Side-chain changes in a minibinder against a DUF4276 domain-containing protein

A surface that mixes hydrophobic side chains with charged groups and exposed backbone poses a chemical problem: a binder must cover the nonpolar parts without leaving polar groups stripped of water and unpaired. The site examined here, on a DUF4276 domain-containing protein from Bacteroidota, is such a surface. All structures and binding outcomes described are computed, and none is measured.

Target sequence: MIQLYVGLIAEGTSDYLFLQPIIEKTLLTIAYECKGQVDIDVKKIECDKGSGFTDYVLNAAKTVKENFITMLIVHADADAGTAEHTYSYKINSAKVLLEQQNERDFCKNLIAIVPIQETESWMLADKNLFIEAVGTKKNESELNINGHPETFNNPKERIENAIRIGRCNMPKKLKNSLKITDLYSYLGQAMKVENLLSFKSYQDFNQNVRRELVKLNLLPENK

Starting minibinder, 94 residues: DFSKRDFVDVYLEDLEEYSSLSDEELREEIERNLRETFEGVEVKSVRREGDRVKARAAIKDKRLKRLKRRGIRELVLFFKSKGGRTIRYEVEIE

A model of the two together, with the target as the first chain:
């Protein structure tokens, strides 16, 4: 049994609530493909955020190393129709600086998770689960959530509108009782990661995890 | 105070590149790697056991005592060998 610990940092509480369960399920699936018996435990990292994304990553990598944690997952939203800018200007910039640091003091096994356009697009990966959580009989078209969520320009706004539309005929107290903030943990925990397989940004995350495990000689190379 | 040191058993793959090392040279390499992670490291013995190497070390590092209080008795560490391979150290905290 090989016990691995993986650290996680994200910008906000809502990102942790949704993404941590998704990450745990993804890592469990990949662990079955590793050499030997691998068990992976995800740890939320508490550290000084500093004065920007790179500072946050460096501080987290130091904290992770101090606690004998093997890899660090870092969250950043794509904030666009592709993740290219976030990888170029946030992720890769932080990686370059991290590579210059002392390996004794900093974890250099960095894994990016970069939802397109933001975390909220992944919350719509299972439309039926979302509709059930809203408590509505309206369908995807009526809620204006039909189509692939990575194509939505503002997924958070799309979800907020879908909640409003789905509950518009309820008594005023019930209509306003559900907010998007009530959905992050539930959808993250209930989501089957198979629903994310069509998401480019999830495929990239999956590949990022596999790449790091190959570097650690835990996963065979895949040609 | 040496009476407050923690003991660990370390298991790693017996790499082909180790065949040209004496037991003392192998002990020194393992000690060097462990000193990249822990304070107060002394490797007491090294033994080749089939396809694995077992080392026993004394370590004086407050973080090990903290791990033990949390019930954590096993760690996995990764190092680069001189031959450039990533090698896994499986550490058991006594």
């Amino acid at each position: 049994m090989i016990q691995l610990y993986v650290g996680l940092i994200a910008e906000g509480t809502s990102d942790y609530l949704f993404l941590q369960p998704i990450i745990e399920k993804t890592l469990l699936t990949i662990a079955y493909e590793c050499k030997g018996q691998v068990d992976i435990d995800v740890k939320k990292i508490e550290c000084d955020k500093g004065s920007g994304f790179t500072d946050y990553v460096l501080n987290a990598a130091k904290t992770v190393k101090e606690n004998f944690i093997t890899m660090l997952i870092v969250h950043a939203d794509a904030d666009a129709g592709t993740a290219e800018h976030t990888y170029s200007y946030k992720i890769n910039s932080a990686k370059v600086l991290l590579e210059q640091q002392n390996e004794r003091d900093f974890c250099k096994n960095l894994i990016a998770i970069v939802p397109i356009q933001e975390t909220e697009s992944w919350m719509l990966a299972d439309k039926n689960l979302f509709i059930e959580a809203v408590g509505t009989k309206k369908n995807e078209s009526e809620l204006n959530i039909n189509g692939h969520p990575e194509t939505f320009n503002n997924p958070k706004e799309r979800i907020e509108n879908a909640i409003r539309i789905g509950r518009c005929n309820m008594p005023k107290k019930l209509k306003n009782s559900l907010k998007i903030t009530d959905l992050y943990s539930y959808l993250g925990q209930a989501m089957k990661v198979e629903n994310l397989l069509s998401f480019k940004s999830y495929q990239d995350f999956n590949q990022n995890v596999r790449r790091e495990l190959v570097k650690l000689n835990l996963l065979p190379e895949n040609k | 105070d040496f009476s407050k040191r923690d003991f660990v058993d370390v298991y790693l793959e017996d790499l082909e590149e180790y065949s040209s090392l004496s037991d003392e040279e192998l002990r020194e390499e393992i000690e060097r790697n462990l000193r990249e992670t822990f304070e107060g490291v002394e490797v007491k013995s090294v033994r080749r056991e089939g396809d694995r190497v077992k080392a026993r070390a004394a370590i004086k590092d407050k973080r090990l005592k903290r791990l033990k209080r949390r019930g954590i008795r096993e760690l996995v560490l990764f190092f680069k060998s001189k031959g450039g391979r990533t090698i896994r150290y499986e550490v058991e905290i006594e």

The first mutant of the starting design has isoleucine in place of Leu67 and threonine in place of Phe78. Leu67, in helix 3, rests against target Phe68, while Phe78, in strand 4, lies among target Leu4, Thr70, Leu216 and Leu218. This form is predicted to grip the target far less tightly and is set aside. No reliable bound arrangement emerges. Removing a large ring from a mostly hydrophobic patch is a likely cause, although the changes are not tested separately.

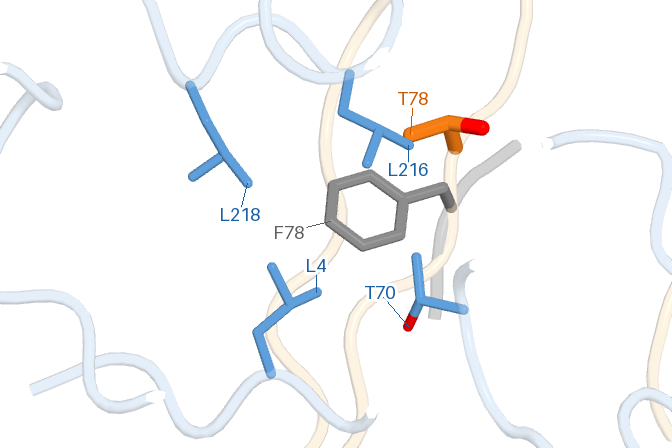
Threonine in place of Phe78, with the old side chain gray, the new one orange, and target Leu4, Thr70, Leu216 and Leu218 blue. Dashes in these pictures mark polar contacts in a single prediction; the text counts only contacts that most of the models share.

The next mutant has valine in place of Leu75 and phenylalanine in place of Leu77, both in strand 4. Leu75 touches target Phe68, and Leu77 has no persistent target contact. Together, the changes give a predicted affinity that is severely compromised, and neither is kept. The binder cannot be placed with confidence, so lost packing at 75 and crowding at 77 both remain possible causes.

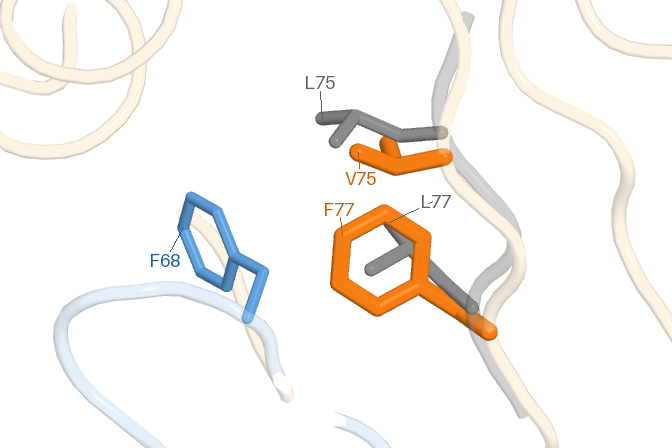
Valine in place of Leu75 and phenylalanine in place of Leu77, near target Phe68.

In helix 2, valine is tried in place of Thr37, which also contacts target Phe68. With valine present, modelled binding is about the same as for the running best, so threonine stays. Valine keeps the contact with a similar shape, suggesting that the threonine hydroxyl contributes little.

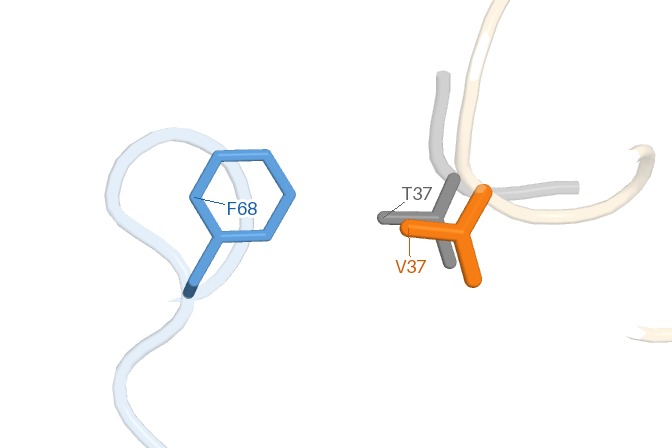
Valine in place of Thr37, beside target Phe68.

Arg66, in binder helix 3, only grazes target Asn67. If lysine is put in its place, binding is expected to stay flat, and the change is not adopted. Lysine makes no lasting target contact, consistent with a peripheral position where either positive side chain serves.

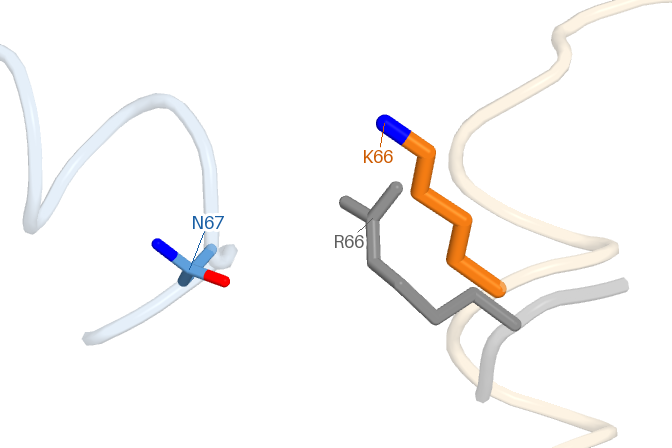
Lysine in place of Arg66, near target Asn67.

Another mutant has phenylalanine in place of Thr37, the small neighbor of target Phe68. Here predicted binding gets worse, and the starting design remains the running best. The ring lies against target Lys65 as well as Phe68, so the contacts alone do not explain the loss; its bulk may fit awkwardly.

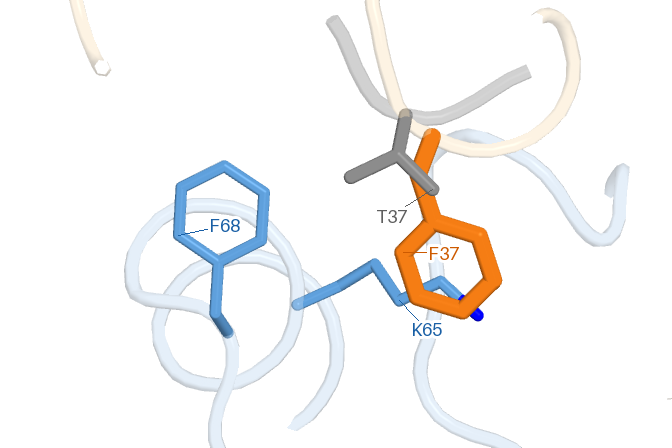
Phenylalanine in place of Thr37, with target Lys65 and Phe68.

Val76, in binder strand 4, sits against target Ile2 and Leu4. With isoleucine in its place, the binder is predicted to grip about the same, and valine is retained. Isoleucine touches Leu4 but not Ile2, while binder Arg63 gains a hydrogen bond to the backbone of target Arg104. These differences may offset each other.

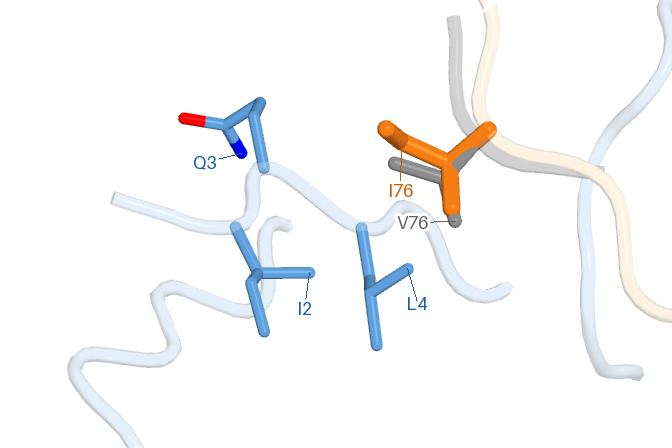
Isoleucine in place of Val76, with target Ile2, Gln3 and Leu4.

The next mutant combines glutamine in place of Thr37, which contacts target Phe68, with asparagine in place of Val76, which contacts target Ile2 and Leu4. This form is predicted to grip far more tightly and becomes the running best. Gln37 still touches Phe68 and hydrogen-bonds to the backbone of target Lys65. Asn76 touches Ile2 and hydrogen-bonds to the backbone of target Gln3. The amides probably satisfy backbone groups that the earlier side chains left unpaired, but neither can be credited alone.

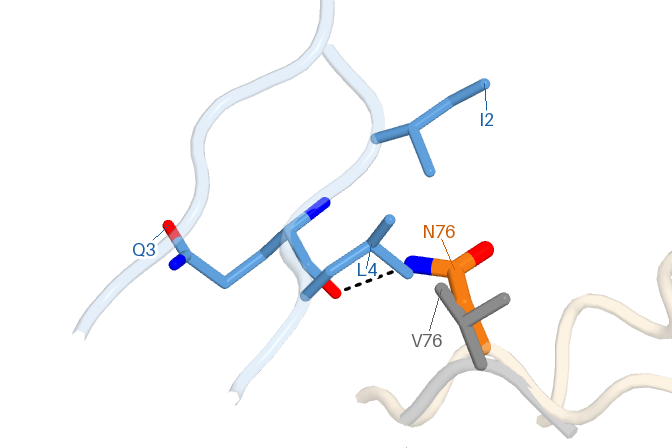
Asparagine in place of Val76, with target Ile2, Gln3 and Leu4.

Thr86, in binder strand 5, hydrogen-bonds to the backbone of target Lys215 and leans on target Leu216. Leucine introduced in its place gives a computed affinity that is greatly reduced, and it is discarded. The complex has no dependable geometry. Leucine is larger and lacks a hydroxyl, so crowding and the missing hydrogen bond are plausible causes.

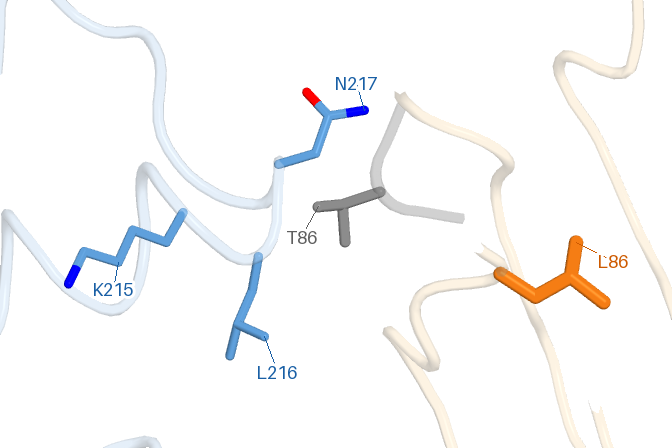
Leucine in place of Thr86, laid onto the earlier design's pose beside target Lys215, Leu216 and Asn217.

Serine in place of Arg66 is then paired with leucine in place of Arg88. Arg66 brushes target Glu66 and Asn67, and Arg88, in strand 5, lies against target Ile2. With both changes, predicted binding is weaker than for the running best, so both arginines stay. Ser66 has no steady target contact, while Leu88 still meets Ile2. Binder Gln37 trades its backbone bond for another hydrogen bond to target Lys65, binder Leu77 reaches target Phe68, and the backbone of binder Thr86 bonds to target Asn217. These contacts do not account for the decline, though removing two positive charges may matter.

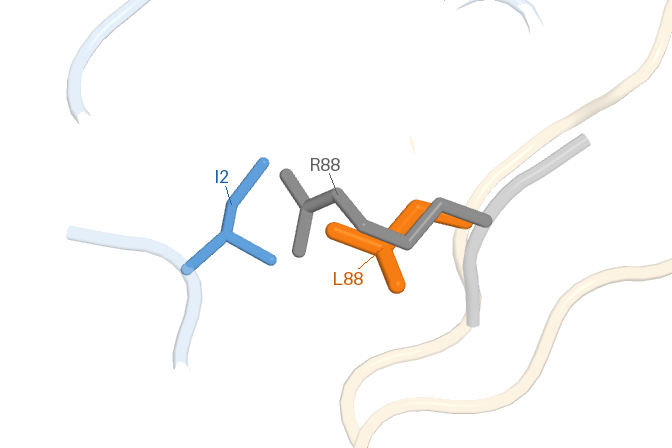
Leucine in place of Arg88, beside target Ile2.

Binder Leu75 borders target Phe68. If isoleucine is put in its place, binding is expected to go up, and this mutant becomes the running best. Ile75 keeps the contact, binder Leu64 joins it at Phe68, and binder Arg63 bonds to the backbone of target Arg104. Binder Gln37 leaves Phe68 and exchanges its backbone bond for another hydrogen bond to target Lys65, while binder Asn76 loses target Ile2. Branching nearer the backbone, at unchanged size, may let neighboring side chains settle more closely around the ring.

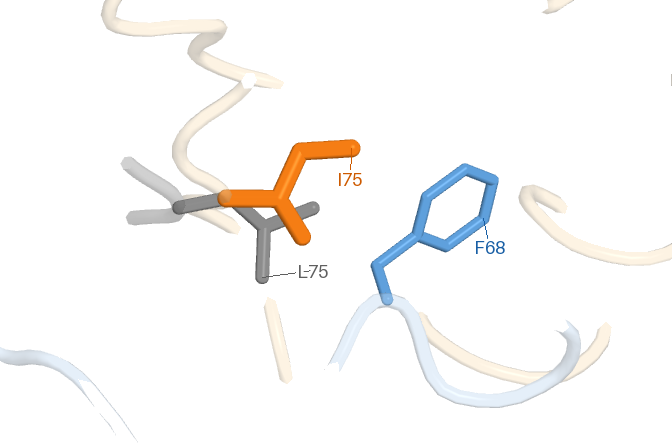
Isoleucine in place of Leu75, beside target Phe68.

Next comes lysine in place of Gln37, the hydrogen-bond partner of target Lys65. Modelled binding gets much worse, and glutamine is kept. Lys37 brings a positive charge close to that of Lys65, making repulsion the likely cause. Binder Glu39 and Arg63 also lose contacts with target Arg104, and binder Leu64 parts from target Phe68.

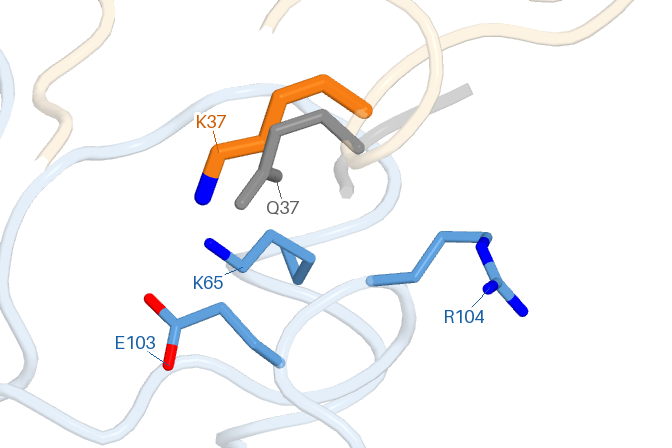
Lysine in place of Gln37, with target Lys65, Glu103 and Arg104.

With valine in place of Ile75, which rests on target Phe68, the binder is predicted to grip worse, so isoleucine stays. Valine still touches the ring, but binder Leu64 no longer does. Valine shares isoleucine's branching and is one carbon smaller, which suggests that this position needs volume as well as shape.

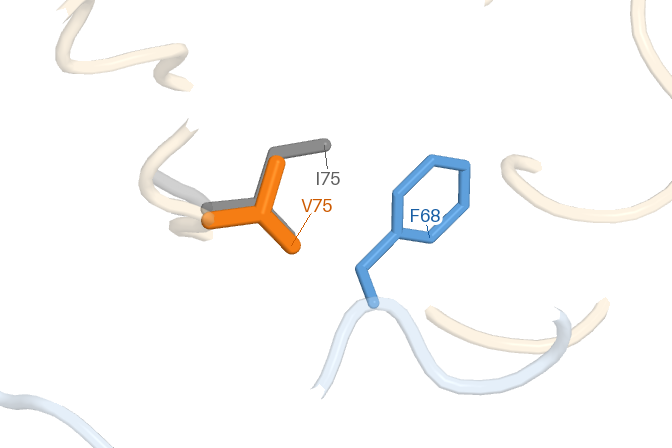
Valine in place of Ile75, beside target Phe68.

Valine is also tried in place of Arg35, a helix 2 residue whose backbone hydrogen-bonds to target Arg104. This form is predicted to grip just as tightly and is not carried forward. The bond persists, presumably because it does not depend on the binder's side chain.

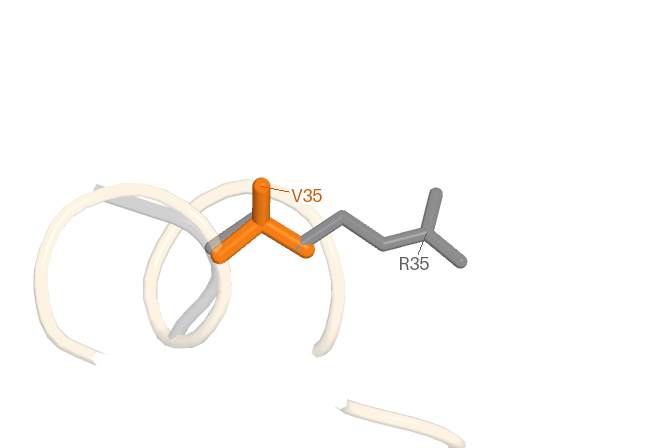
Valine in place of Arg35, with no target residue close enough to be drawn.

In the running best, binder Thr86 bonds to the backbone of target Lys215, touches target Leu216 and Asn217, and bonds to Asn217 through its own backbone. Asparagine introduced in its place gives a predicted affinity that is severely compromised, and threonine stays. Asn86 preserves the hydrogen bonds and the Asn217 contact but loses Leu216. Hydrogen bonding alone thus appears insufficient, and threonine's methyl group may supply the necessary packing.

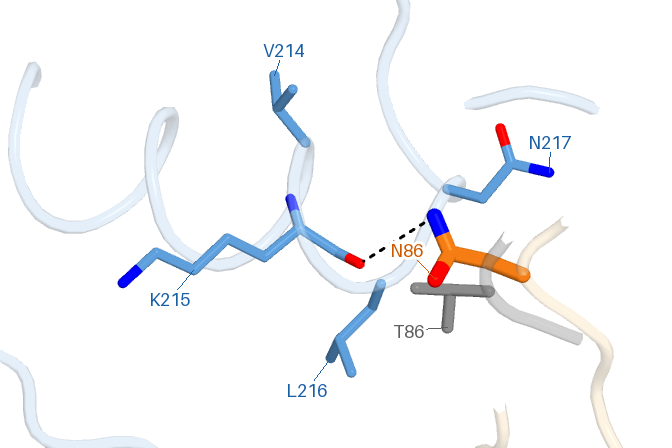
Asparagine in place of Thr86, with target Val214, Lys215, Leu216 and Asn217.

Another mutant has glycine in place of Asn76 and glutamine in place of Thr86. Asn76 bonds to the backbone of target Gln3 and touches target Leu4, while Thr86 engages target Lys215 through Asn217. With this pair, computed binding is far weaker than for the running best, and neither is retained. No trustworthy placement is found. Glycine removes the amide and may loosen the strand, and glutamine may be too long, but their effects cannot be separated.

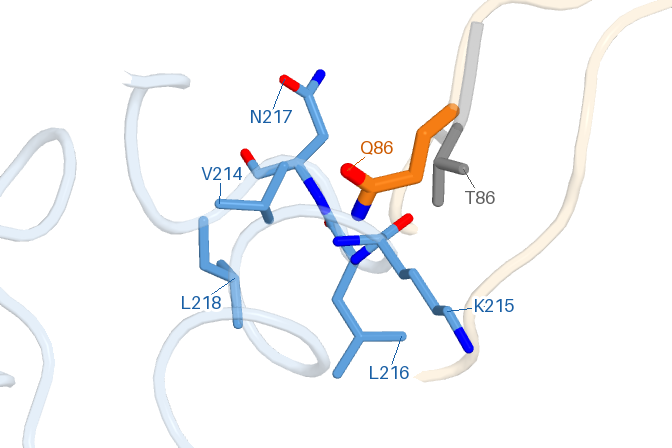
Glutamine in place of Thr86, laid onto the earlier design's pose beside target Val214 through Leu218.

Phe38, in the binder loop after helix 2, contacts target Phe68. If tyrosine is put in its place, binding is expected to go down sharply, and the change is dropped. Tyr38 still meets Phe68, but packing is lost between binder Glu39, Leu64 and Thr86 and target Arg104, Phe68 and Asn217, respectively. The added hydroxyl may be hard to accommodate in a crowded nonpolar cluster, displacing the binder.

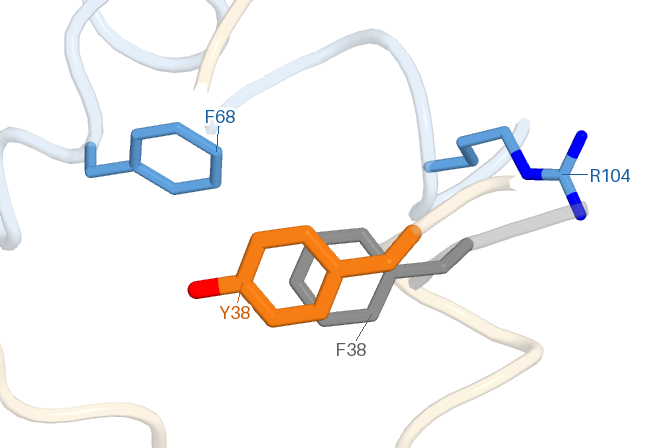
Tyrosine in place of Phe38, with target Phe68 and Arg104.

Isoleucine is then tried in place of Phe38, at the same contact with target Phe68. Predicted binding gets better, and the change is kept. Ile38 maintains that contact, and binder Glu36 gains a backbone-to-backbone hydrogen bond with target Arg104. Binder Gln37 now lies against target Lys65, and binder Leu67 against target Asn67. A smaller, wholly nonpolar side chain probably lets the adjoining helices approach more closely.

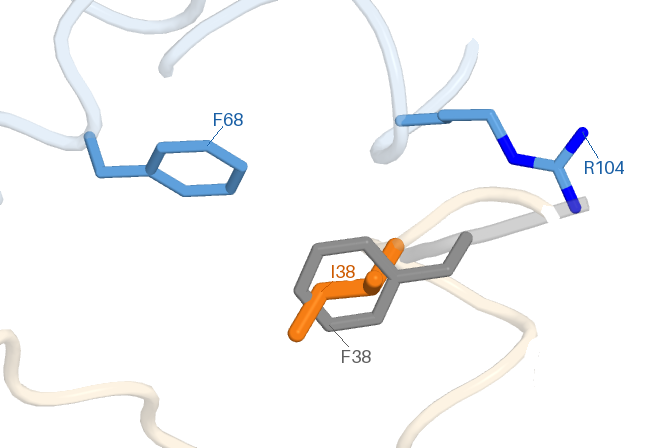
Isoleucine in place of Phe38, with target Phe68 and Arg104.

This last mutant is the overall best, with glutamine in place of Thr37, isoleucine in place of both Phe38 and Leu75, and asparagine in place of Val76. Its interface is modelled with confidence, and its predicted binding is far stronger than that of the starting design.

Final sequence: DFSKRDFVDVYLEDLEEYSSLSDEELREEIERNLREQIEGVEVKSVRREGDRVKARAAIKDKRLKRLKRRGIREINLFFKSKGGRTIRYEVEIE

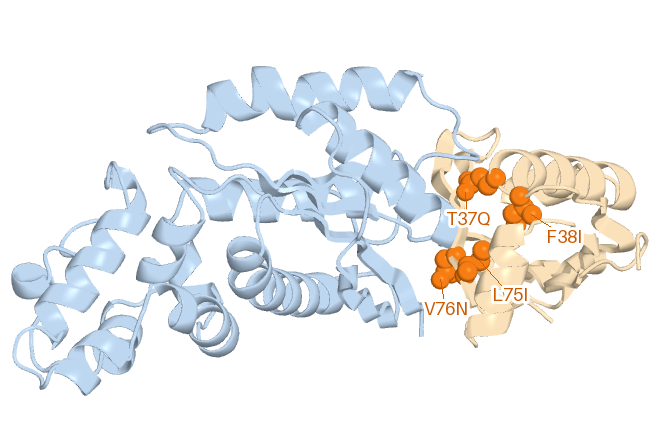
The whole final complex, with the target pale blue, the binder pale orange, and side chains that differ from the start as orange spheres.

The predictions favor a binder that surrounds target Phe68 with aliphatic side chains: isoleucine at 38 and 75, accompanied by Leu64, Leu67 and Leu77. Binder Phe78 covers the patch formed by target Leu4, Thr70, Leu216 and Leu218, and seems worth preserving, although it is replaced only in a paired change. Beside these patches, the predictions favor glutamine at 37 and asparagine at 76, introduced together, which hydrogen-bond to target Lys65 and the backbone of target Gln3. At binder position 86 they favor threonine, which both bonds to the target backbone and packs against target Leu216.

Binder positions 35 and 66 tolerate the single changes tried. The predictions argue against a positive charge or a bulky ring at 37, tyrosine at 38, the smaller valine at 75, and side chains at 86 that give up either of threonine's roles.